Designing a nanobody against the ribonuclease P protein component from Bacteroidota

Target sequence: MGHTFTKAERLTSKKTIDALFELGTSFAIKPLRIIWLESKLTSSYPVQVVIVVPKKNISRAVDRNLIKRRLREAYRKNKDLLYEYLLKTKKQYAIAILFTGTEPLAYKEVEAKIILSLQRLIKENEKAGR

Starting nanobody (VHH): DVQLVESGGGLVQPGGSLRLSCAASGFTSSNIVESWFRQAPGKEREFIGAINVKRGRTYYADSEKGRFTISRDNSKNTLYLQMNSLRPEDTAVYYCAAKKVARYGFEELVTYWGQGTLVTVSS

Predicted starting complex, target first:
């Protein structure tokens, strides 16, 4: 099982996060919004990801942390769908996964939405290359 | 509705300069990013740079070496691309694009594209 999620795969650069939210393209797969931007990353990985659960949507910290853990685990397990595509194109991406719902979701539903989001992200990149 | 119309393309000699324009209309807010792209024959569409309309902040692709400059005249809602020291490799269809800055929420956000303007750099 090659389902690692290292520190180098986490998006922490303030400069890159700012550019991501200003320049990024987005779509929604409720209750997620995916924001993405082609960026030159400081790592060899094709992606760096930041996971955001806004306080205005989920007021309790325990719930925000639960949602973050579920999103992180679902991404970790399924990211190879996206990696296989991106390595062929030699592109690197900054990605934000935003939770826009008002209550936590069960893990199975979180994972289903993550899979759909990754598939949609690949489809959007195929359109952009046309 | 949103419309983007590029102009200013044409034939230019190597070493020459050209300024492209993109007239934008139909946006209801200034929370917009406007961008330039190009596509050479047989190649993928290539990002050149962008400007955040509200903040005035510009971004350029790492591959750009300072020959191209993005500016905007907000009173005319017109985006510009100044291209200097043109080379045959710059021959491409140049596109402007615009989208709303990503925000929290459920609405689908789309990128709007112009029709493109052809730039040919040849002697």
């Amino acid at each position: 099982m090659g389902h690692t999620f290292t520190k180098a795969e986490r998006l922490t650069s303030k400069k890159t996060i700012d550019a991501l939210f200003e320049l990024g393209t987005s779509f929604a797969i409720k209750p997620l919004r995916i924001i993405w931007l082609e960026s030159k990353l400081t790592s060899s990985y094709p992606v760096q990801v930041v996971i955001v659960v806004p306080k205005k949507n989920i007021s309790r910290a325990v719930d925000r942390n639960l949602i973050k853990r579920r999103l992180r685990e679902a991404y970790r397990k399924n990211k190879d769908l996206l990696y296989e595509y991106l390595l062929k194109t030699k592109k690197q991406y900054a990605i934000a996964i935003l939770f826009t719902g008002t209550e936590p979701l069960a893990y199975k539903e979180v994972e289903a939405k993550i899979i759909l989001s990754l598939q949609r992200l690949i489809k959007e990149n195929e359109k952009a290359g046309r | 509705d949103v419309q983007l119309v590029e102009s200013g393309g044409g034939l230019v000699q190597p070493g020459g300069s050209l300024r492209l324009s993109c007239a934008a209309s139909g946006f209801t807010s200034s929370n917009i990013v406007e961008s330039w792209f190009r596509q050479a024959p047989g190649k993928e569409r290539e990002f050149i740079g962008a400007i955040n309309v509200k903040r005035g902040r510009t971004y350029y692709a790492d591959s750009e070496k300072g020959r191209f400059t993005i500016s905007r005249d907000n009173s005319k809602n017109t985006l510009y691309l100044q291209m200097n020291s043109l080379r045959p490799e710059d021959t491409a269809v140049y596109y402007c694009a615009a989208k709303k800055v990503a925000r929290y929420g459920f609405e689908e956000l789309v990128t709007y594209w112009g029709q493109g303007t052809l730039v040919t750099v040849s002697s």

The site combined a target helix carrying Ala19, Phe21, Glu22 and Leu23 with strands carrying Ser26, Phe27, Arg33 and Ile35. At the start, the nanobody's CDR1 and CDR2 loops met the helix, while CDR3 spread across the strands and reached target Arg120. Numbering is sequential along each chain and follows no antibody scheme. All structures and binding changes here were computed, and none was measured. Each candidate was made by editing the best nanobody so far, called the working design.

1. Ala102Ile + Arg103Leu changed two CDR3 residues: the alanine lay against target Ile35, and the arginine's backbone hydrogen-bonded to target Arg33. The pair was predicted to strengthen binding and was kept. Ile102 touched both Phe21 and Ile35 and made a backbone-to-backbone hydrogen bond with Phe21, while Leu103 had no steady partner. The pose shifted, and salt bridges to target Glu22 and Lys91 disappeared. Fuller coverage of the hydrophobic patch may have outweighed them.

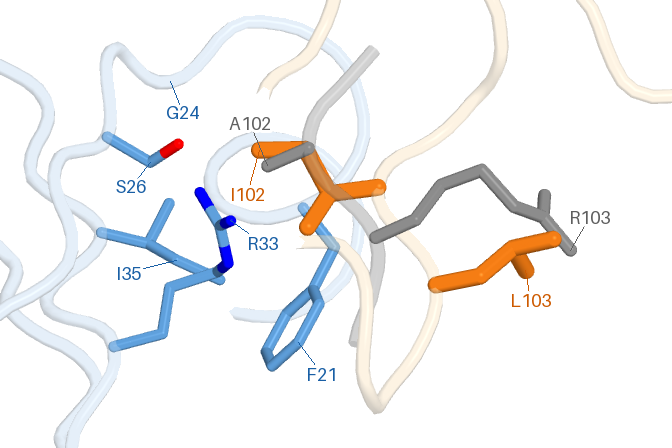
Ala102Ile + Arg103Leu near target Phe21, Arg33 and Ile35, with old side chains gray, new ones orange and target residues blue. Throughout, dashed lines are the polar contacts of just the one model drawn; some don't hold up in repeat predictions, and the text doesn't count them.

2. Ser29Asp + Ile102Thr replaced a CDR1 serine with no steady contact and the isoleucine against target Phe21 and Ile35. The predicted loss was large, and the nanobody could not be placed reliably. A smaller, polar threonine may have suited that patch poorly, though the edits were not separated.

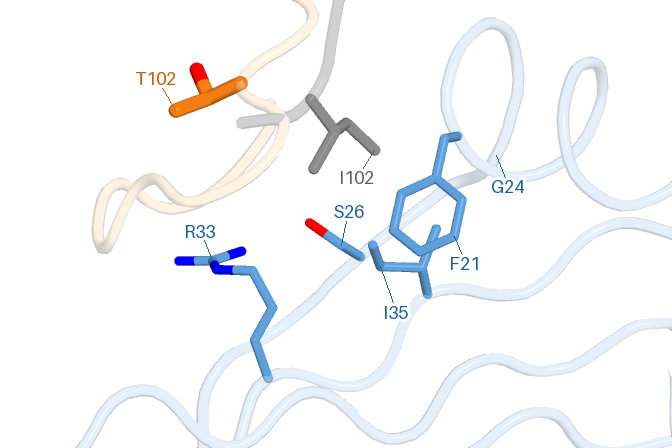
Ile102Thr beside target Phe21, Ser26 and Ile35.

3. Phe106Pro + Glu108Asp + Leu109Thr altered a CDR3 stretch that was by now mostly detached, with only the leucine of the three grazing target Ser26. The modelled interface improved, and all three edits were carried forward. In a shifted pose, Asp108 lay against target Phe27, hydrogen-bonded to the Ala28 backbone and formed a salt bridge with Arg120. Thr109 touched target Thr25 and bonded to the Ser26 backbone through its own backbone and side chain. Binder Arg55 and Arg57 also paired with target Glu22. Short polar side chains probably suited the exposed strand backbone, and Pro106, which made only light contact, may have stiffened the loop.

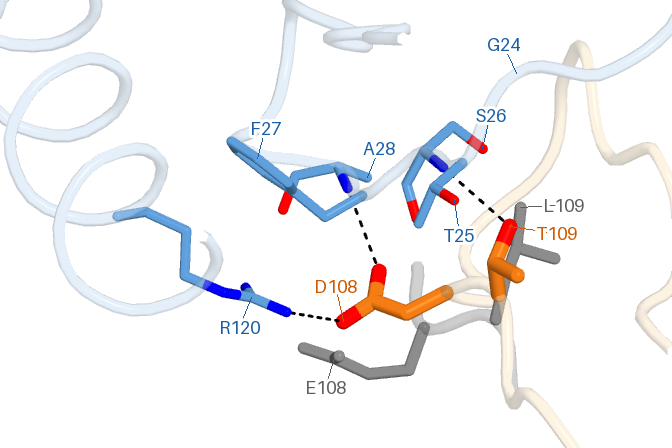
Glu108Asp + Leu109Thr near target Ser26, Phe27, Ala28 and Arg120, with the old binder superposed on the new pose.

4. Val33Met + Ala50Asp + Tyr104Ile involved all three loops. The valine rested on target Leu23, the alanine brushed it, and the tyrosine grazed target Arg33. Binding was predicted to weaken sharply, with no dependable pose. Extra bulk and a charge beside hydrophobic Leu23 were plausible causes, but losing the tyrosine could also have mattered.

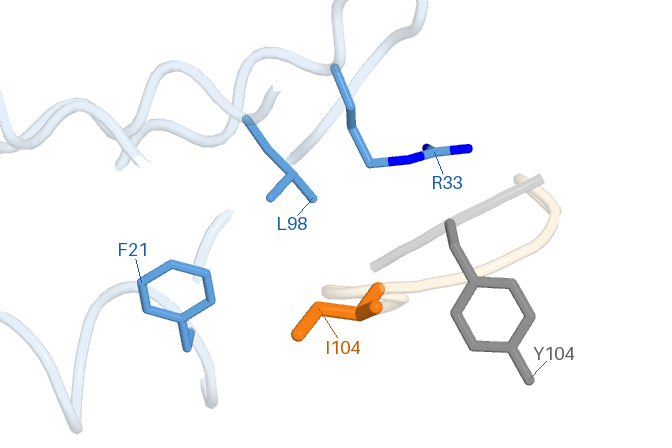
Tyr104Ile with target Phe21, Arg33 and Leu98.

5. Ser30Asn + Lys54Arg changed CDR1 and CDR2 residues that had no steady contact with the target. The result was a predicted gain, and both edits joined the working design. Neither new residue found a partner, so the contacts did not explain it.

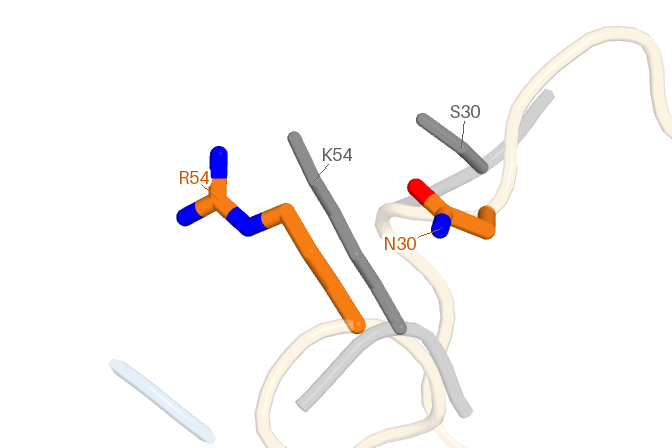
Ser30Asn + Lys54Arg, with no target residue close enough to draw.

6. Ile102Leu + Pro106Gln replaced the isoleucine, whose backbone now bonded to target Ser26, and the proline that skimmed target Ala28 and Arg33. The modelled interface deteriorated markedly. Both new residues made only glancing contacts, and the Ser26 bond was lost, as was the bridge from binder Arg57 to target Glu22. Isoleucine and proline both restrict the backbone, so their replacements may have loosened the loop.

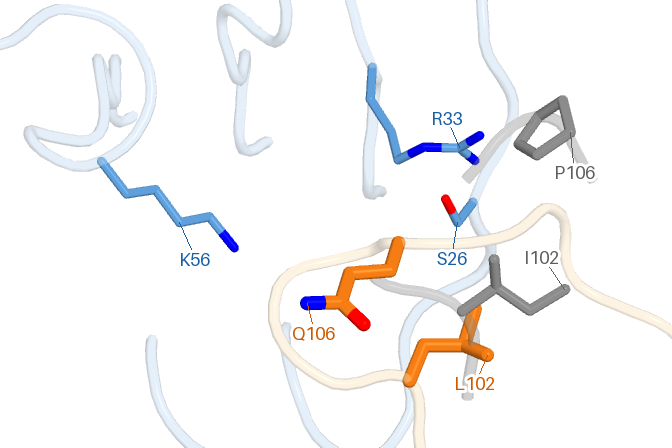
Ile102Leu + Pro106Gln near target Ser26, Arg33 and Lys56.

7. In Ser29Asp + Lys100Arg + Thr109Gln, only the threonine had been engaging the target, at Thr25 and Ser26. This candidate was predicted to bind much more weakly. Gln109 still reached the Ser26 backbone, but lacked the backbone-to-backbone bond and the Thr25 contact. The longer side chain may have held the two chains apart.

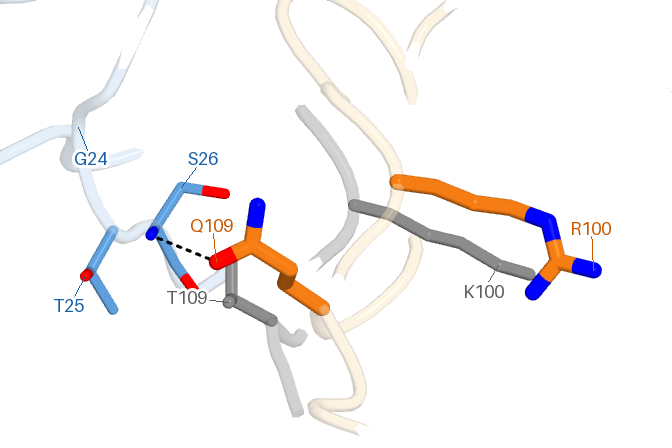
Lys100Arg + Thr109Gln with target Gly24, Thr25 and Ser26.

8. Gly105Asp + Glu107Gln changed two CDR3 residues whose backbones hydrogen-bonded to target Arg33. The edits were predicted to diminish binding. Gln107 kept its bond, whereas Asp105 made no lasting contact despite a charge complementary to arginine. Glycine may have allowed a turn that aspartate adopted less easily.

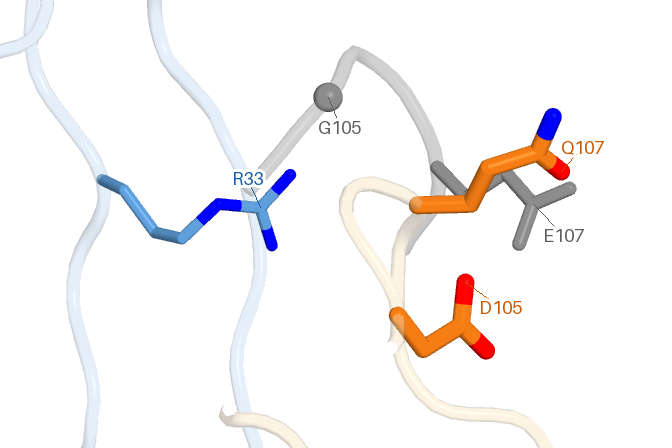
Gly105Asp + Glu107Gln beside target Arg33.

9. Val33Ile + Tyr104Thr + Asp108Ile replaced the valine on target Leu23, the tyrosine then against target Lys56, and the aspartate that held target Phe27, Ala28 and Arg120. A large predicted loss followed, and the complex had no trustworthy arrangement. Isoleucine could supply neither the aspartate's side-chain hydrogen bond nor its charge, which was probably part of the cause.

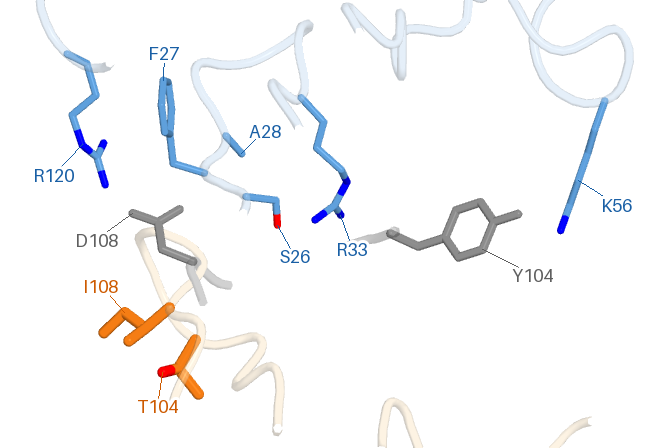
Tyr104Thr + Asp108Ile with target Phe27, Ala28, Lys56 and Arg120.

10. Arg55His + Asp108Leu changed residues that formed salt bridges with target Glu22 and Arg120, respectively. Predicted binding fell steeply, and the nanobody's placement became uncertain. Leucine is nonpolar and histidine mostly neutral, so charge pairing was probably lost on both parts of the site.

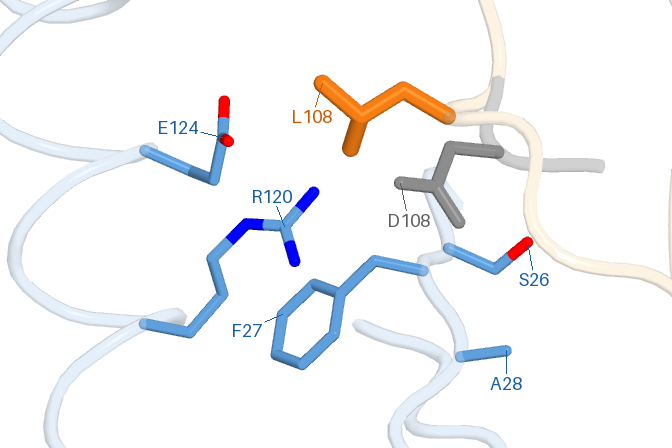
Asp108Leu near target Phe27, Ala28 and Arg120.

11. Ile102Leu + Asp108Glu exchanged the isoleucine bonded to target Ser26 and the aspartate at target Phe27, Ala28 and Arg120. The pair was predicted to weaken binding greatly. Glu108 retained all the aspartate's contacts, but Leu102 merely brushed Ser26, and binder Asn52 lost its bond to the target Glu22 backbone. This cast suspicion on Leu102, although the longer glutamate could also have displaced the loop.

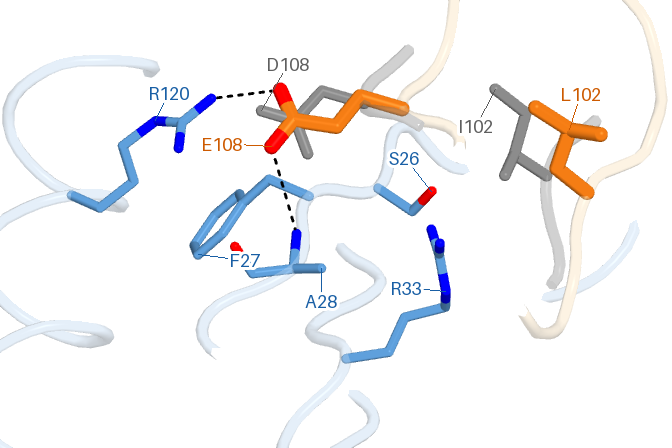
Ile102Leu + Asp108Glu with target Ser26, Phe27, Ala28 and Arg120.

12. Ser29Asp + Thr58Ile altered CDR1 and CDR2 positions without steady target partners. The combination was predicted to boost binding and became the working design. Neither new residue engaged the target, though binder Asn52 gained packing against target Glu22, so any effect was probably indirect. Ser29Asp had also appeared in candidates 2 and 7, which made their other edits the likelier causes of those losses.

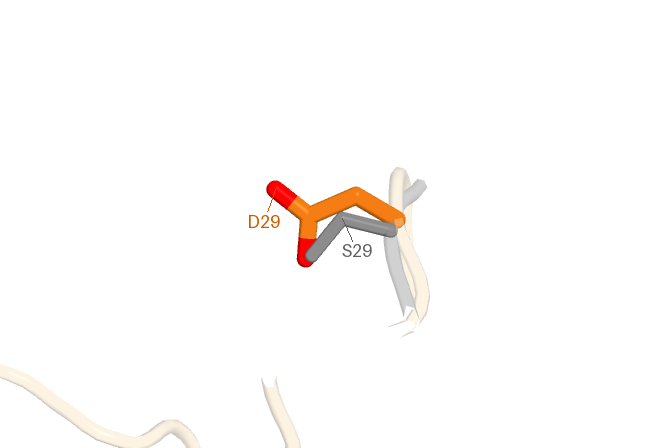
Ser29Asp, with no target residue near enough to be shown.

13. Asn52Phe + Tyr104Leu replaced the CDR2 asparagine that touched target Glu22 and bonded to its backbone, and the tyrosine lightly touching target Arg33. The modelled interface deteriorated badly. Phe52 still lay against Glu22 but could not make the hydrogen bond, and Leu104 only grazed target Leu98. Links from binder Arg57 to target Asp18 and from binder Ile102 to target Ser26 also vanished, suggesting that both loops were disturbed.

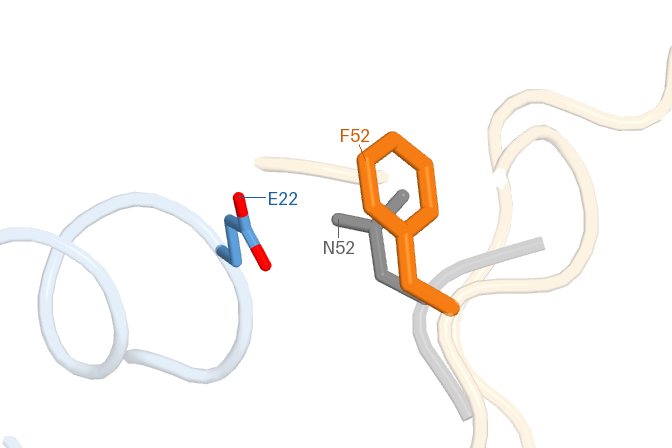
Asn52Phe beside target Glu22.

14. Asn52Arg + Tyr59Leu changed the same asparagine and a CDR2 tyrosine that covered target Ala19 and Leu23 while hydrogen-bonding to Glu22. Much weaker binding was predicted. Arg52 kept the bond to the Glu22 backbone without the packing, and Leu59 retained only Leu23. Tyrosine's ring and hydroxyl probably matched this partly nonpolar, partly acidic helix better than leucine did.

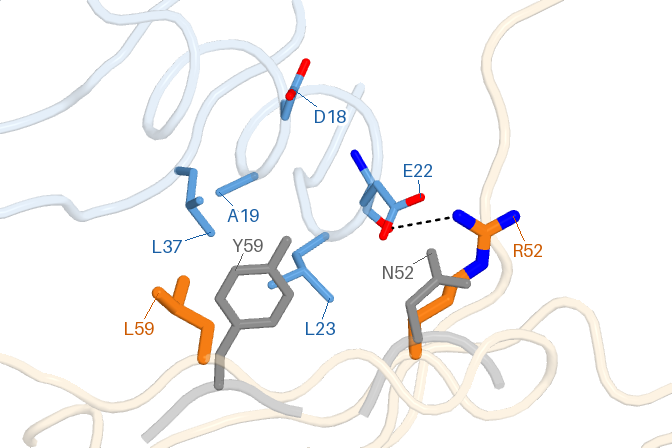
Asn52Arg + Tyr59Leu near target Ala19, Glu22 and Leu23.

15. Asp108Pro + Thr109Asp edited the pair that ran along target Thr25 to Ala28 and reached Arg120. There was a large predicted loss. The pose shifted, leaving Pro108 in faint contact with target Arg33, while Asp109 held Ser26 without the backbone-to-backbone bond. Binder Arg55 also ended up near the similarly charged target Lys14. An acid placed one position along apparently could not stand in for Asp108.

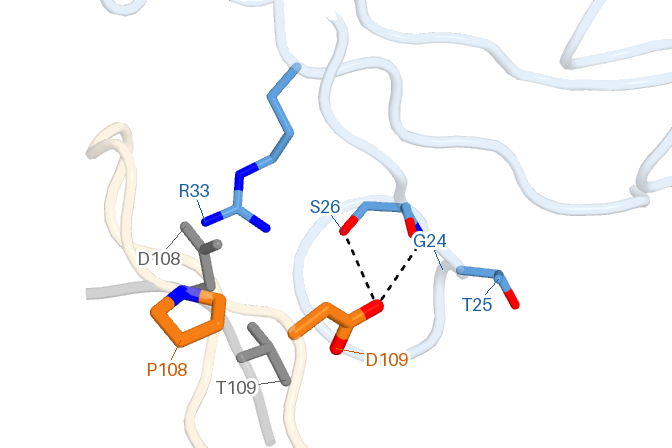
Asp108Pro + Thr109Asp with target Thr25, Ser26 and Arg33, the old binder overlaid on the new pose.

16. Leu103Asp + Tyr104Trp replaced the leucine, which had by now settled against target Phe21, and the tyrosine at the edge of target Arg33. These edits were predicted to diminish binding substantially. Trp104 lay against target Pro54, Lys56 and Leu98, but Asp103 left Phe21, and binder Ile102 lost its bond to target Ser26. The added aromatic contact seemingly could not offset putting a charge at a hydrophobic spot.

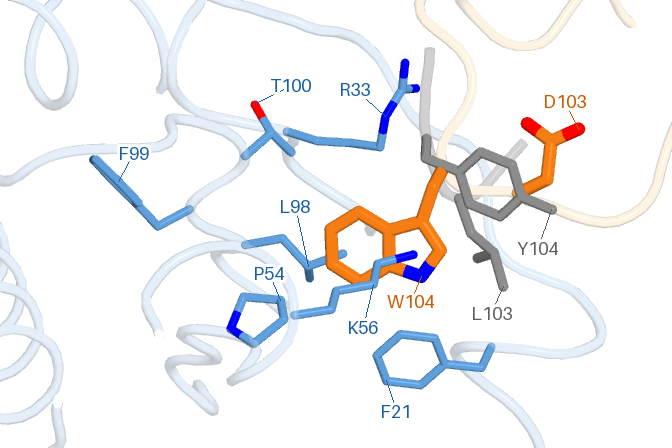
Leu103Asp + Tyr104Trp among target Phe21, Arg33, Pro54, Lys56 and Leu98.

17. Ile102Leu + Thr109Gly changed two residues that hydrogen-bonded to target Ser26. The candidate was predicted to bind far more weakly. Leu102 only skimmed Ser26 and Arg33, and Gly109 made slight contact with target Glu124 and Lys127 instead of the strand. Losing threonine's hydroxyl while adding flexibility may have released this part of CDR3.

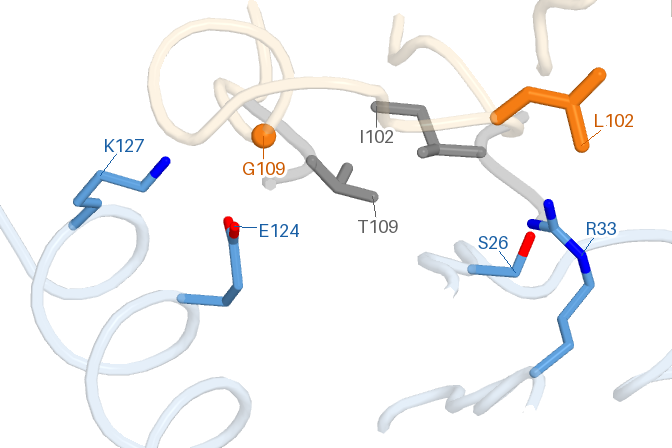
Ile102Leu + Thr109Gly with target Ser26, Arg33, Glu124 and Lys127, the old binder superposed on the new pose.

The best design overall was candidate 12, carrying Ser29Asp + Ser30Asn + Lys54Arg + Thr58Ile + Ala102Ile + Arg103Leu + Phe106Pro + Glu108Asp + Leu109Thr. It was predicted to bind far more tightly than the starting nanobody, with a confidently modelled interface.

Final sequence: DVQLVESGGGLVQPGGSLRLSCAASGFTDNNIVESWFRQAPGKEREFIGAINVRRGRIYYADSEKGRFTISRDNSKNTLYLQMNSLRPEDTAVYYCAAKKVILYGPEDTVTYWGQGTLVTVSS

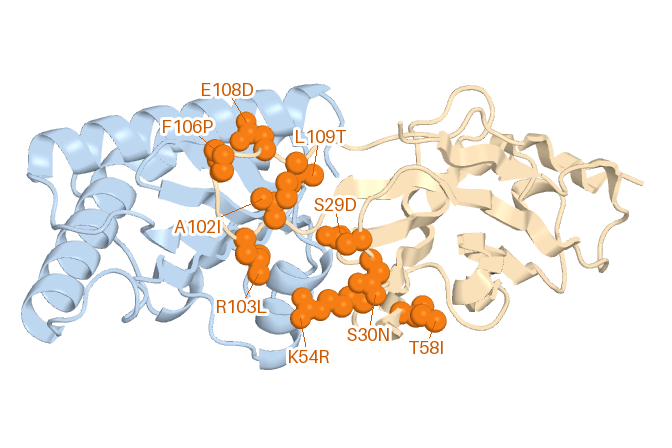
The whole final complex, with the target pale blue, the binder pale orange and side chains that differ from the start as orange spheres.

Along the target's strands, the predictions favor a CDR3 that fits closely against the backbone. Binder position 108 is best served by a short acid that reaches target Ala28 and Arg120, and position 109 by a threonine paired with target Ser26. They also favor branched Ile102, hydrophobic Leu103 against target Phe21, and Gly105 and Pro106 in the stretch whose backbone meets target Arg33.

On the helix, the predictions favor small nonpolar binder residues at 33 and 50 against target Leu23, with binder Tyr59 spanning Ala19, Glu22 and Leu23. Binder Asn52, Arg55 and Arg57 supply hydrogen bonding and positive charge around target Glu22, and Arg57 also reaches Asp18.

The predictions argue against nonpolar residues at binder position 108, replacing Thr109, and putting acids beside target Phe21 or Leu23. Even the conservative Ile102Leu accompanied a large predicted loss every time. Because edits always came in groups, these preferences for individual positions remain inferences.